User: The target is a bacterial PE-PGRS family protein, possibly just one domain of it, and the binder is an antibody Fv.

Target sequence: MITVNVKPGSKKGPLVQTHDDGTLTIYVPERAVDGKANEAVTKLLAAHLGVPKSRLELVSGATARVKRFRVTP

Starting design: VH: QVQLVQSGAEVKKPGASVKVSCKAFGYTFSKYNMHWVRQAPGQGLEWVGWISRNSEVTRYAQKFQGRVTMTRDTSISTAYMELSRLRSDDTAVYYCARGSASDAYIFDSWGQGTMVTVSS VL: DIQMTQSPSSVSASVGDRVTIACQASQYVVGALNWYQQRPGKAPQLLIYKVSNLESGVPSRFSGSGSGTDFTLTINSLQPEDFATYYCQQSFFASLTFGGGTKLEIK

The two are predicted to dock like this:
């Protein structure tokens, strides 16, 4: 389980910040419109982890700033 | 003043294990993670892995998976790295390194290093 | 794993020279590129983080630049204490990697 705090519409983005507890903050320039921010976050998370996007499952937080992902086999 | 003080040099035979300690001074140990980085004689730096501030997350470089265990004891402000099934190419100086407050993957403080020699 | 390639592997220069060290990532690292200095017999020390930010206490003659996959460390007006090996490190991917190092020798 990977916890991600999302900052959409951010000029800092794209950026992945790793916190001391292993949680992430992911900044994306995309706004939270038409799922664009969620797609950008999933892409950055997959890259960060070194896995294809198809192995990431959003477990919770589809419409929330705090999202939880699972890496599937 | 942040200081990381590591245990002394070790000489080991192939197949043995080693456990290196890293005692922290000058900061709130429980608020920071810890990384381990090694350097073979005359070679560059190689990341081994890290352990989160609450010990709930560990991540190891692929080549060490199954052979390394990272732990920490907050009561004595000490982090540990144990490497098992040692072989001669594990001979290196092993450093502990603290991740910065702004990003856990940027190393702002380093221990003095612990030489581990693996020889038959 | 992502590979970090430094060039040159070594360089000899005189005090007062301007020295440039290159680092290339095999993949986009999203600006998460850091530089460390390691003096002979010592542990590495953080020099520059996130491409161009100087760590506290680092002299202004050090600067970092780059984007995408190509990054540069520059030392303006080389000093005797700058004799060291320099490592780049990517901190974007969860499996962290260092460059192979550039040894700077003072003539």

Where does the antibody sit?

Expert: The site spans a stretch of strands and loops from Pro14 to Gly22, and a helical patch around Leu44, Ala47 and His48. All structures and binding outcomes here are computed, not measured. Numbering is sequential along each chain rather than by an antibody scheme.

The heavy-chain loops gather around target Gln17 to Gly22, including the acidic pair Asp20 and Asp21. The light-chain loops cover target Pro14, Val16 and the helix. Each step is compared with the parent, meaning the best design so far.

User: What happens with heavy-chain Ser102→Thr and light-chain Val30→Ala?

Expert: The pair ranks worse, so the starting design remains the parent. Heavy-chain Ser102 uses its backbone to hydrogen-bond with target Gln17, while light-chain Val30 rests against target Pro14 and Leu44. The variant has no reliable pose, and neither change can be blamed alone.

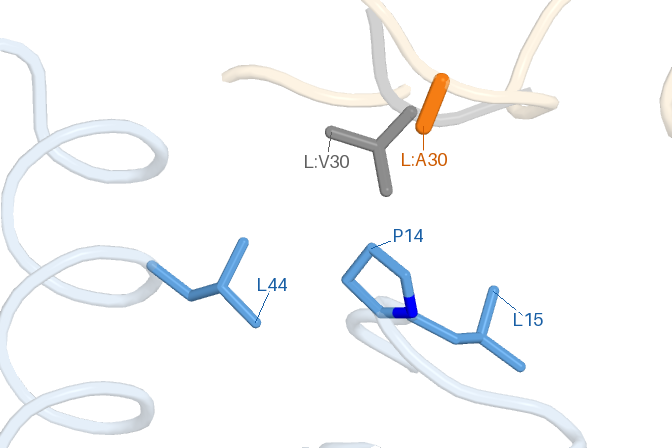
Light-chain Val30→Ala is overlaid on the parent's pose, with the old side chain gray, the new one orange, and target Pro14, Leu15 and Leu44 blue. Throughout, dashed lines are the polar contacts of just the one model drawn; the text counts only contacts that most of the models share.

User: And light-chain Phe93→Tyr with Ala94→Asn?

Expert: They come out about level in the prediction and are not kept. In the parent's CDR-L3, Phe93 lies against target Ala47 and His48, and Ala94 shares a backbone hydrogen bond with that histidine. Where the replacements sit is uncertain.

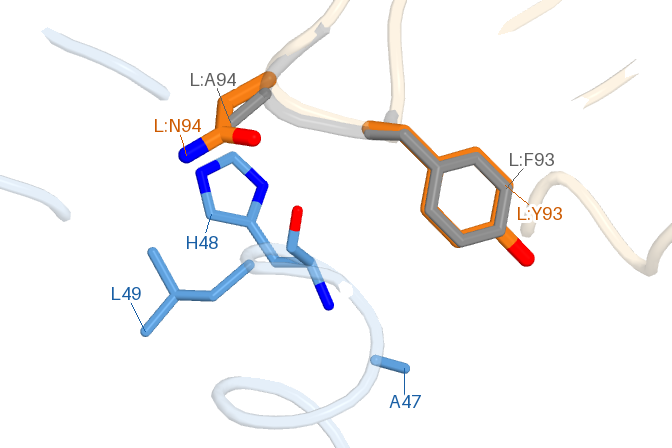
Light-chain Phe93→Tyr and Ala94→Asn are shown beside target Ala47, His48 and Leu49.

User: What about heavy-chain Ala101→Arg with light-chain Val30→Tyr?

Expert: This step ranks far better and becomes the parent. Heavy-chain Ala101 has no steady partner, whereas arginine reaches from CDR-H3 to form a salt bridge with target Asp20. Heavy-chain Asn33 also gains a backbone hydrogen bond to that aspartate. Light-chain Tyr30 meets target Pro14 and Leu44 as valine does, and its broad ring may cover them more fully. Either change, or both, could account for the gain.

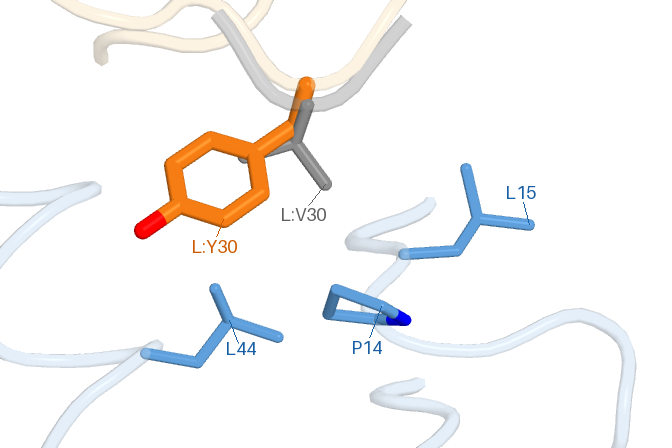
Light-chain Val30→Tyr is shown with target Pro14, Leu15 and Leu44.

User: How do heavy-chain Tyr105→Thr and light-chain Phe92→Glu fare?

Expert: They fall far behind in the prediction and are dropped. Heavy-chain Tyr105 leans on target Thr18, and light-chain Phe92 nestles among target Val16, Leu44, Ala47 and His48. A charge in that largely nonpolar patch is plausibly costly, but two rings go at once and no dependable pose emerges.

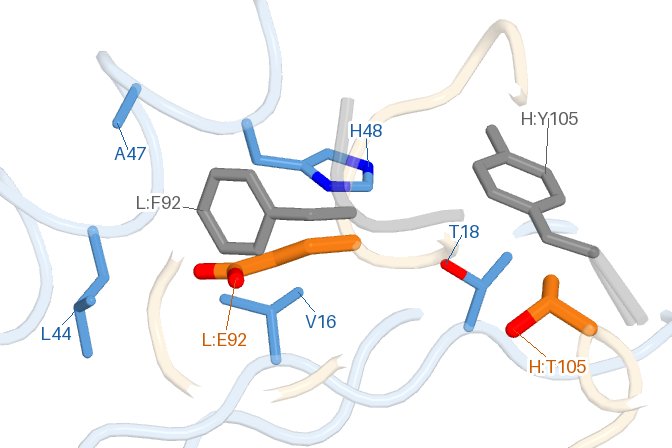
Light-chain Phe92→Glu and heavy-chain Tyr105→Thr appear with target Val16, Thr18, Leu44, Ala47 and His48.

User: What do heavy-chain Lys31→Tyr and Asp103→Tyr do?

Expert: They are predicted to weaken binding greatly, so the parent stands. Heavy-chain Lys31 only grazes target Asp20, and heavy-chain Asp103 skims target Val16 to Thr18. Such light contacts don't explain the loss, and the tyrosines cannot be placed with confidence.

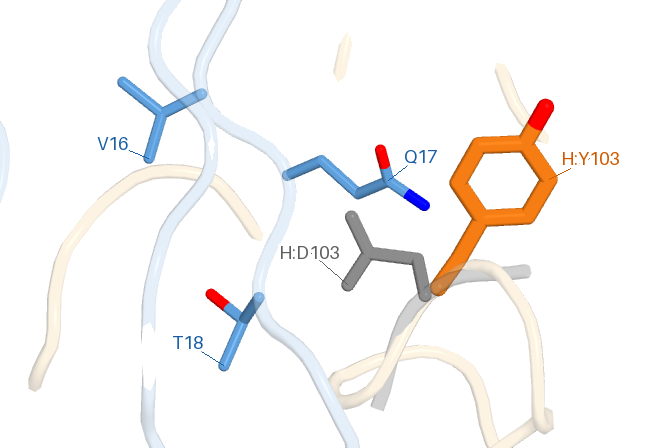
Heavy-chain Asp103→Tyr is overlaid on the parent's pose near target Val16, Gln17 and Thr18.

User: And heavy-chain Tyr32→Phe with light-chain Phe92→Met?

Expert: That variant ranks far worse and is set aside. Heavy-chain Tyr32 hardly reaches target Asp20, while light-chain Phe92 spans the target's strand and helix. Flexible methionine may be a poor substitute for a flat ring, though the paired change and an uncertain pose leave this open.

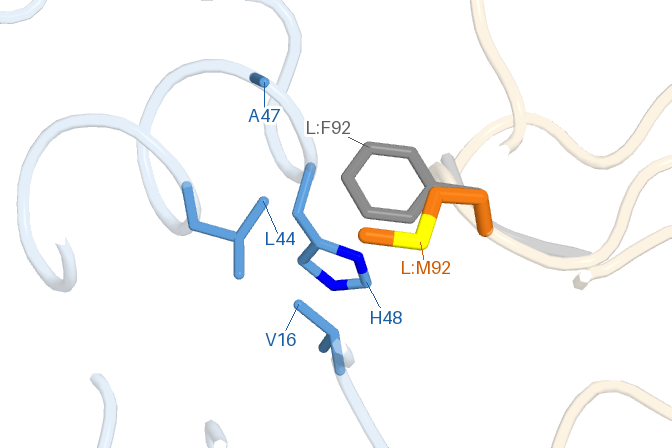
Light-chain Phe92→Met is laid onto the parent's pose among target Val16, Leu44, Ala47 and His48.

User: What about heavy-chain Val57→Ala alone?

Expert: It comes out far behind in the prediction, and valine stays. This CDR-H2 residue only brushes target Asp21 and Gly22, and the variant has no trustworthy pose, so contacts offer little explanation. Valine's branched side chain might help support the loop.

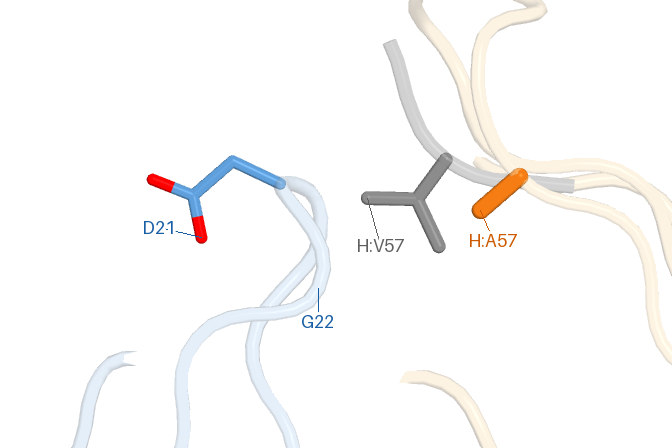
Heavy-chain Val57→Ala is shown near target Asp21 and Gly22.

User: How about heavy-chain Asp103→Ile with light-chain Tyr30→Leu?

Expert: Much weaker binding is predicted, so neither is kept. Heavy-chain Asp103 lightly touches the target strand around Gln17, and light-chain Tyr30 covers target Pro14 and Leu44. The new contacts are unresolved; losing the charge, the ring or both could matter.

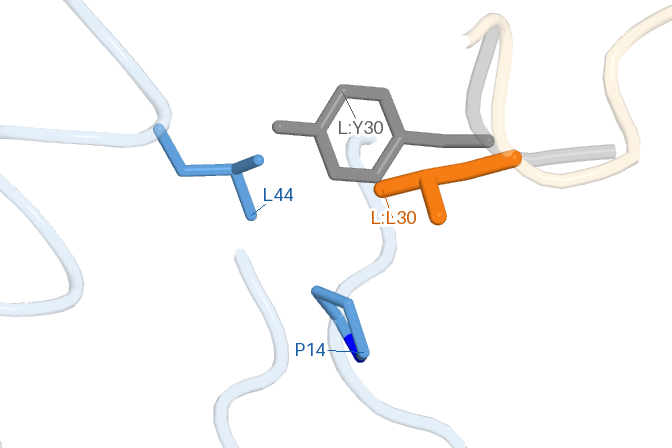
Light-chain Tyr30→Leu is overlaid on the parent's pose beside target Pro14 and Leu44.

User: What comes of heavy-chain Ser52→His and Arg101→Lys?

Expert: Together they rank far worse, leaving the parent in place. Heavy-chain Ser52 sits against target Asp21, and heavy-chain Arg101 pairs with target Asp20. Lysine retains the positive charge, while histidine adds bulk that might crowd the target loop. Without a firm pose, that remains a guess.

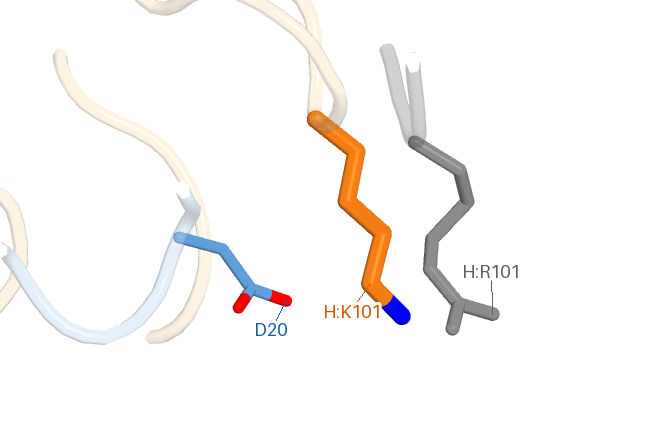
Heavy-chain Arg101→Lys is shown with target Asp20.

User: And light-chain Phe92→Leu by itself?

Expert: This is predicted to weaken binding sharply, so phenylalanine stays. Its ring contacts target Val16, Leu44, Ala47 and His48, and its backbone hydrogen-bonds to the histidine. Leucine yields no reliable pose. Since this change is isolated, it suggests that hydrophobicity is not enough here and that the ring's size or flatness matters.

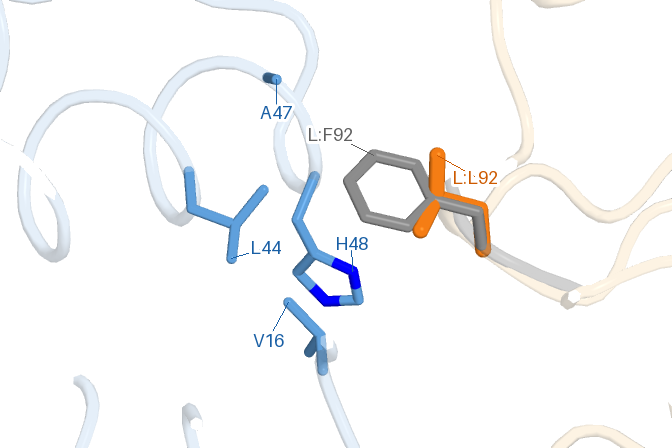
Light-chain Phe92→Leu is laid onto the parent's pose with target Val16, Leu44, Ala47 and His48.

User: What does heavy-chain Asn33→Ser do?

Expert: It comes out far ahead in the prediction and is carried forward. Asparagine at this CDR-H1 position hydrogen-bonds to target Asp20 through both backbone and side chain. Serine preserves those bonds and also fits snugly against the aspartate. The shorter polar side chain probably lets the target loop settle closer without giving up a bonding partner.

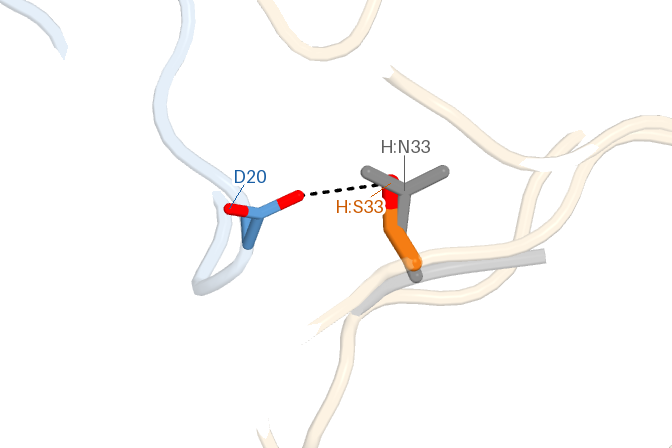
Heavy-chain Asn33→Ser is shown beside target Asp20.

User: What about heavy-chain Ser52→Thr with Arg101→Phe?

Expert: The ranking is essentially unchanged, and the parent is retained. Threonine touches target Asp21 as serine does. Phenylalanine gives up the salt bridge and scarcely meets target Asp20, while heavy-chain Trp50 picks up contact with target Thr18. The salt bridge therefore seems dispensable in this setting, or its loss is offset.

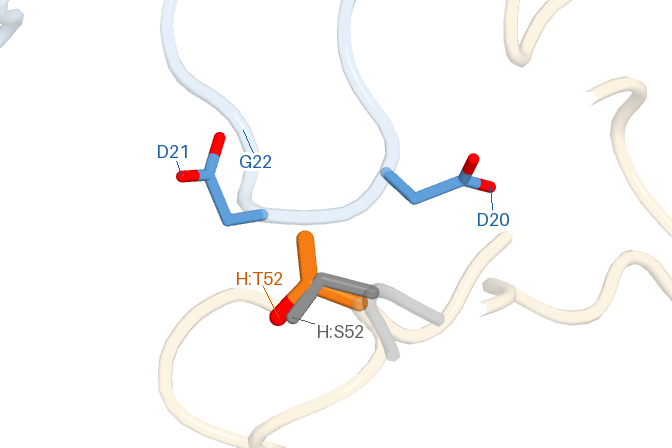
Heavy-chain Ser52→Thr appears with target Asp20, Asp21 and Gly22.

User: And heavy-chain Ser102→Tyr with light-chain Phe93→Arg?

Expert: This pair is predicted to strengthen binding and gives the new parent. Heavy-chain Tyr102 keeps the backbone hydrogen bond to target Gln17. Light-chain Phe93 by now rests only on target Ala47, whereas arginine hydrogen-bonds to that residue's backbone and extends along target His48, Leu49 and Gly50. A long, positive donor may suit the exposed carbonyls at a helix end.

Elsewhere, heavy-chain Trp50 gains contact with target Asp20, and heavy-chain Asp103 bonds to the backbone of target Thr18. Light-chain Ala94 loses its bond and packing with target His48. This step alone cannot divide the credit.

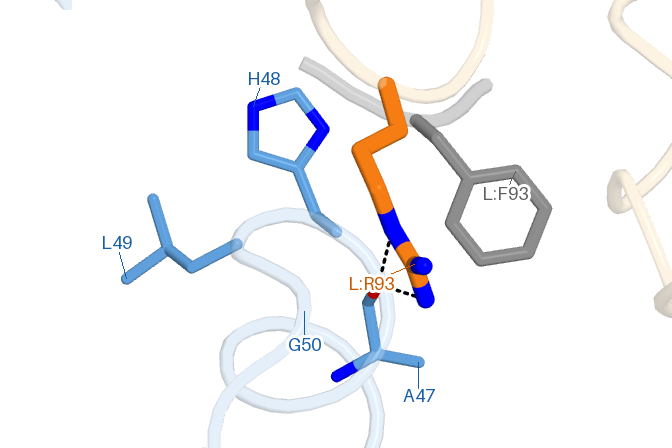
Light-chain Phe93→Arg is shown with target Ala47, His48, Leu49 and Gly50.

User: How do heavy-chain Ser33→Thr and light-chain Tyr30→Ser compare?

Expert: They rank far worse and are discarded. Threonine still touches target Asp20 but loses the hydrogen bonds, perhaps because its extra methyl disturbs a tight fit. Light-chain Ser30 trades packing against target Pro14 and Leu44 for a hydrogen bond to the proline's backbone. Heavy-chain Trp50 and Ser52 also lose their packing along target Asp20 to Gly22, so the disruption spreads beyond the changed residues.

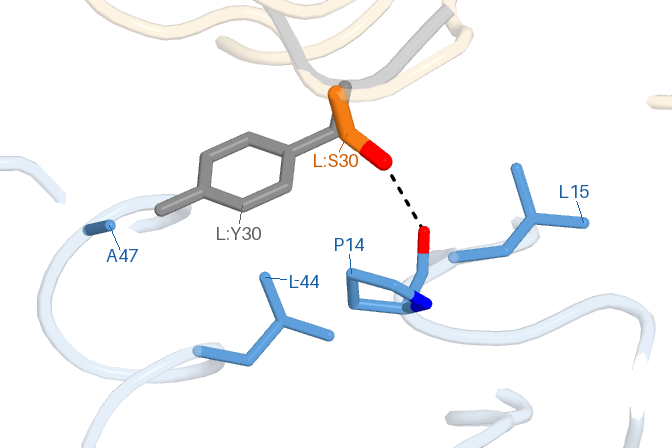
Light-chain Tyr30→Ser appears near target Pro14, Leu15, Leu44 and Ala47.

User: What happens with heavy-chain Tyr32→Asn and light-chain Arg93→Tyr?

Expert: The prediction puts them behind the parent, which stays. Heavy-chain position 32 only grazes target Asp20 either way. Light-chain Tyr93 lies against target Ala47 but lacks arginine's hydrogen bond and reach. Target His48 gains contact with heavy-chain Tyr105 and recovers its backbone bond with light-chain Ala94, apparently without making up the difference.

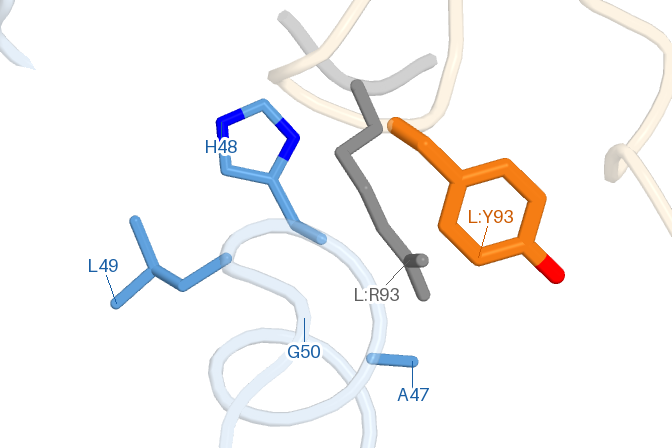
Light-chain Arg93→Tyr is shown beside target Ala47, His48, Leu49 and Gly50.

User: And heavy-chain Val57→Thr with Tyr105→Phe?

Expert: Predicted binding is about the same, and neither is adopted. Threonine, branched like valine, still brushes target Asp21, and phenylalanine leans on target Thr18 as tyrosine does. Both preserve shape, which may matter more at these positions than a hydroxyl.

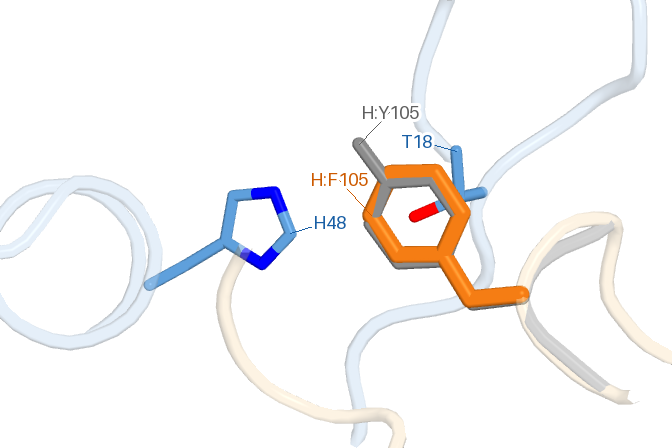
Heavy-chain Tyr105→Phe appears with target Thr18 and His48.

User: What about light-chain Arg93→Ile alone?

Expert: It ranks worse, so arginine remains. Isoleucine touches target His48 but loses the bond to Ala47 and the contacts with Leu49 and Gly50. This isolates a contribution from arginine, probably through its length and hydrogen-bonding tip.

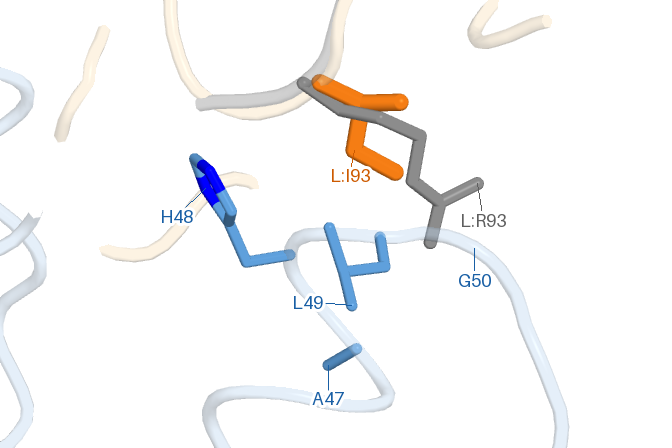
Light-chain Arg93→Ile is shown with target Ala47, His48, Leu49 and Gly50.

User: How do heavy-chain Ser33→Arg and light-chain Phe92→His fare?

Expert: They come out far behind in the prediction and are not kept. Heavy-chain Ser33 bonds closely with target Asp20, where arginine may be too large despite its complementary charge. Histidine offers a smaller, more polar ring than light-chain Phe92 to the patch around target Val16 and Leu44. Both explanations are tentative, since the variant has no dependable pose.

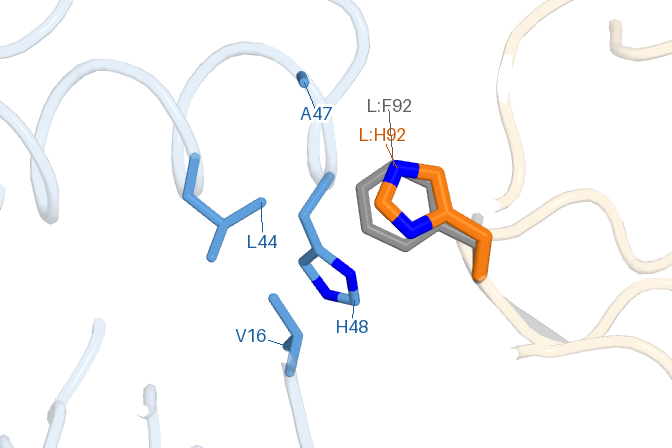
Light-chain Phe92→His is overlaid on the parent's pose among target Val16, Leu44, Ala47 and His48.

User: Which design ranks best overall?

Expert: The one carrying heavy-chain Asn33→Ser, Ala101→Arg and Ser102→Tyr with light-chain Val30→Tyr and Phe93→Arg. It ranks far better than the start, and its interface is predicted with confidence.

Its sequence: VH: QVQLVQSGAEVKKPGASVKVSCKAFGYTFSKYSMHWVRQAPGQGLEWVGWISRNSEVTRYAQKFQGRVTMTRDTSISTAYMELSRLRSDDTAVYYCARGSRYDAYIFDSWGQGTMVTVSS VL: DIQMTQSPSSVSASVGDRVTIACQASQYVYGALNWYQQRPGKAPQLLIYKVSNLESGVPSRFSGSGSGTDFTLTINSLQPEDFATYYCQQSFRASLTFGGGTKLEIK

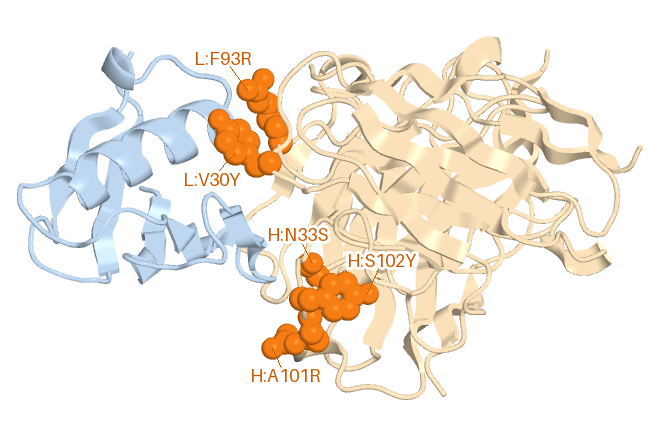
The whole complex shows the target in pale blue and the antibody in pale orange, with side chains that differ from the start as orange spheres.

User: So what does this target want from a binder?

Expert: Around target Asp20, the predictions favor a close polar fit, with small, hydrogen-bonding serine at heavy-chain 33 and heavy-chain Trp50, Ser52 and Arg53 lining the target loop. Heavy-chain Arg101 adds a salt bridge, though one variant ranks level without it. Along target Gln17 and Thr18, heavy-chain residues 102 to 104 make hydrogen bonds involving backbone atoms, and either tyrosine or phenylalanine appears to serve at heavy-chain 105.

On the helical side, the predictions favor aromatic cover from light-chain Phe92 and probably Tyr30, whose changes always come paired with others. They also favor a long hydrogen-bond donor, light-chain Arg93, at the end of the target helix.

The clearest things to avoid are replacing light-chain Phe92, even with leucine, trimming heavy-chain Val57 to alanine despite its faint contacts, and putting isoleucine in place of light-chain Arg93. Paired changes also argue, less firmly, against branching or bulk at heavy-chain 33, histidine at heavy-chain 52, and large hydrophobic replacements for heavy-chain Asp103.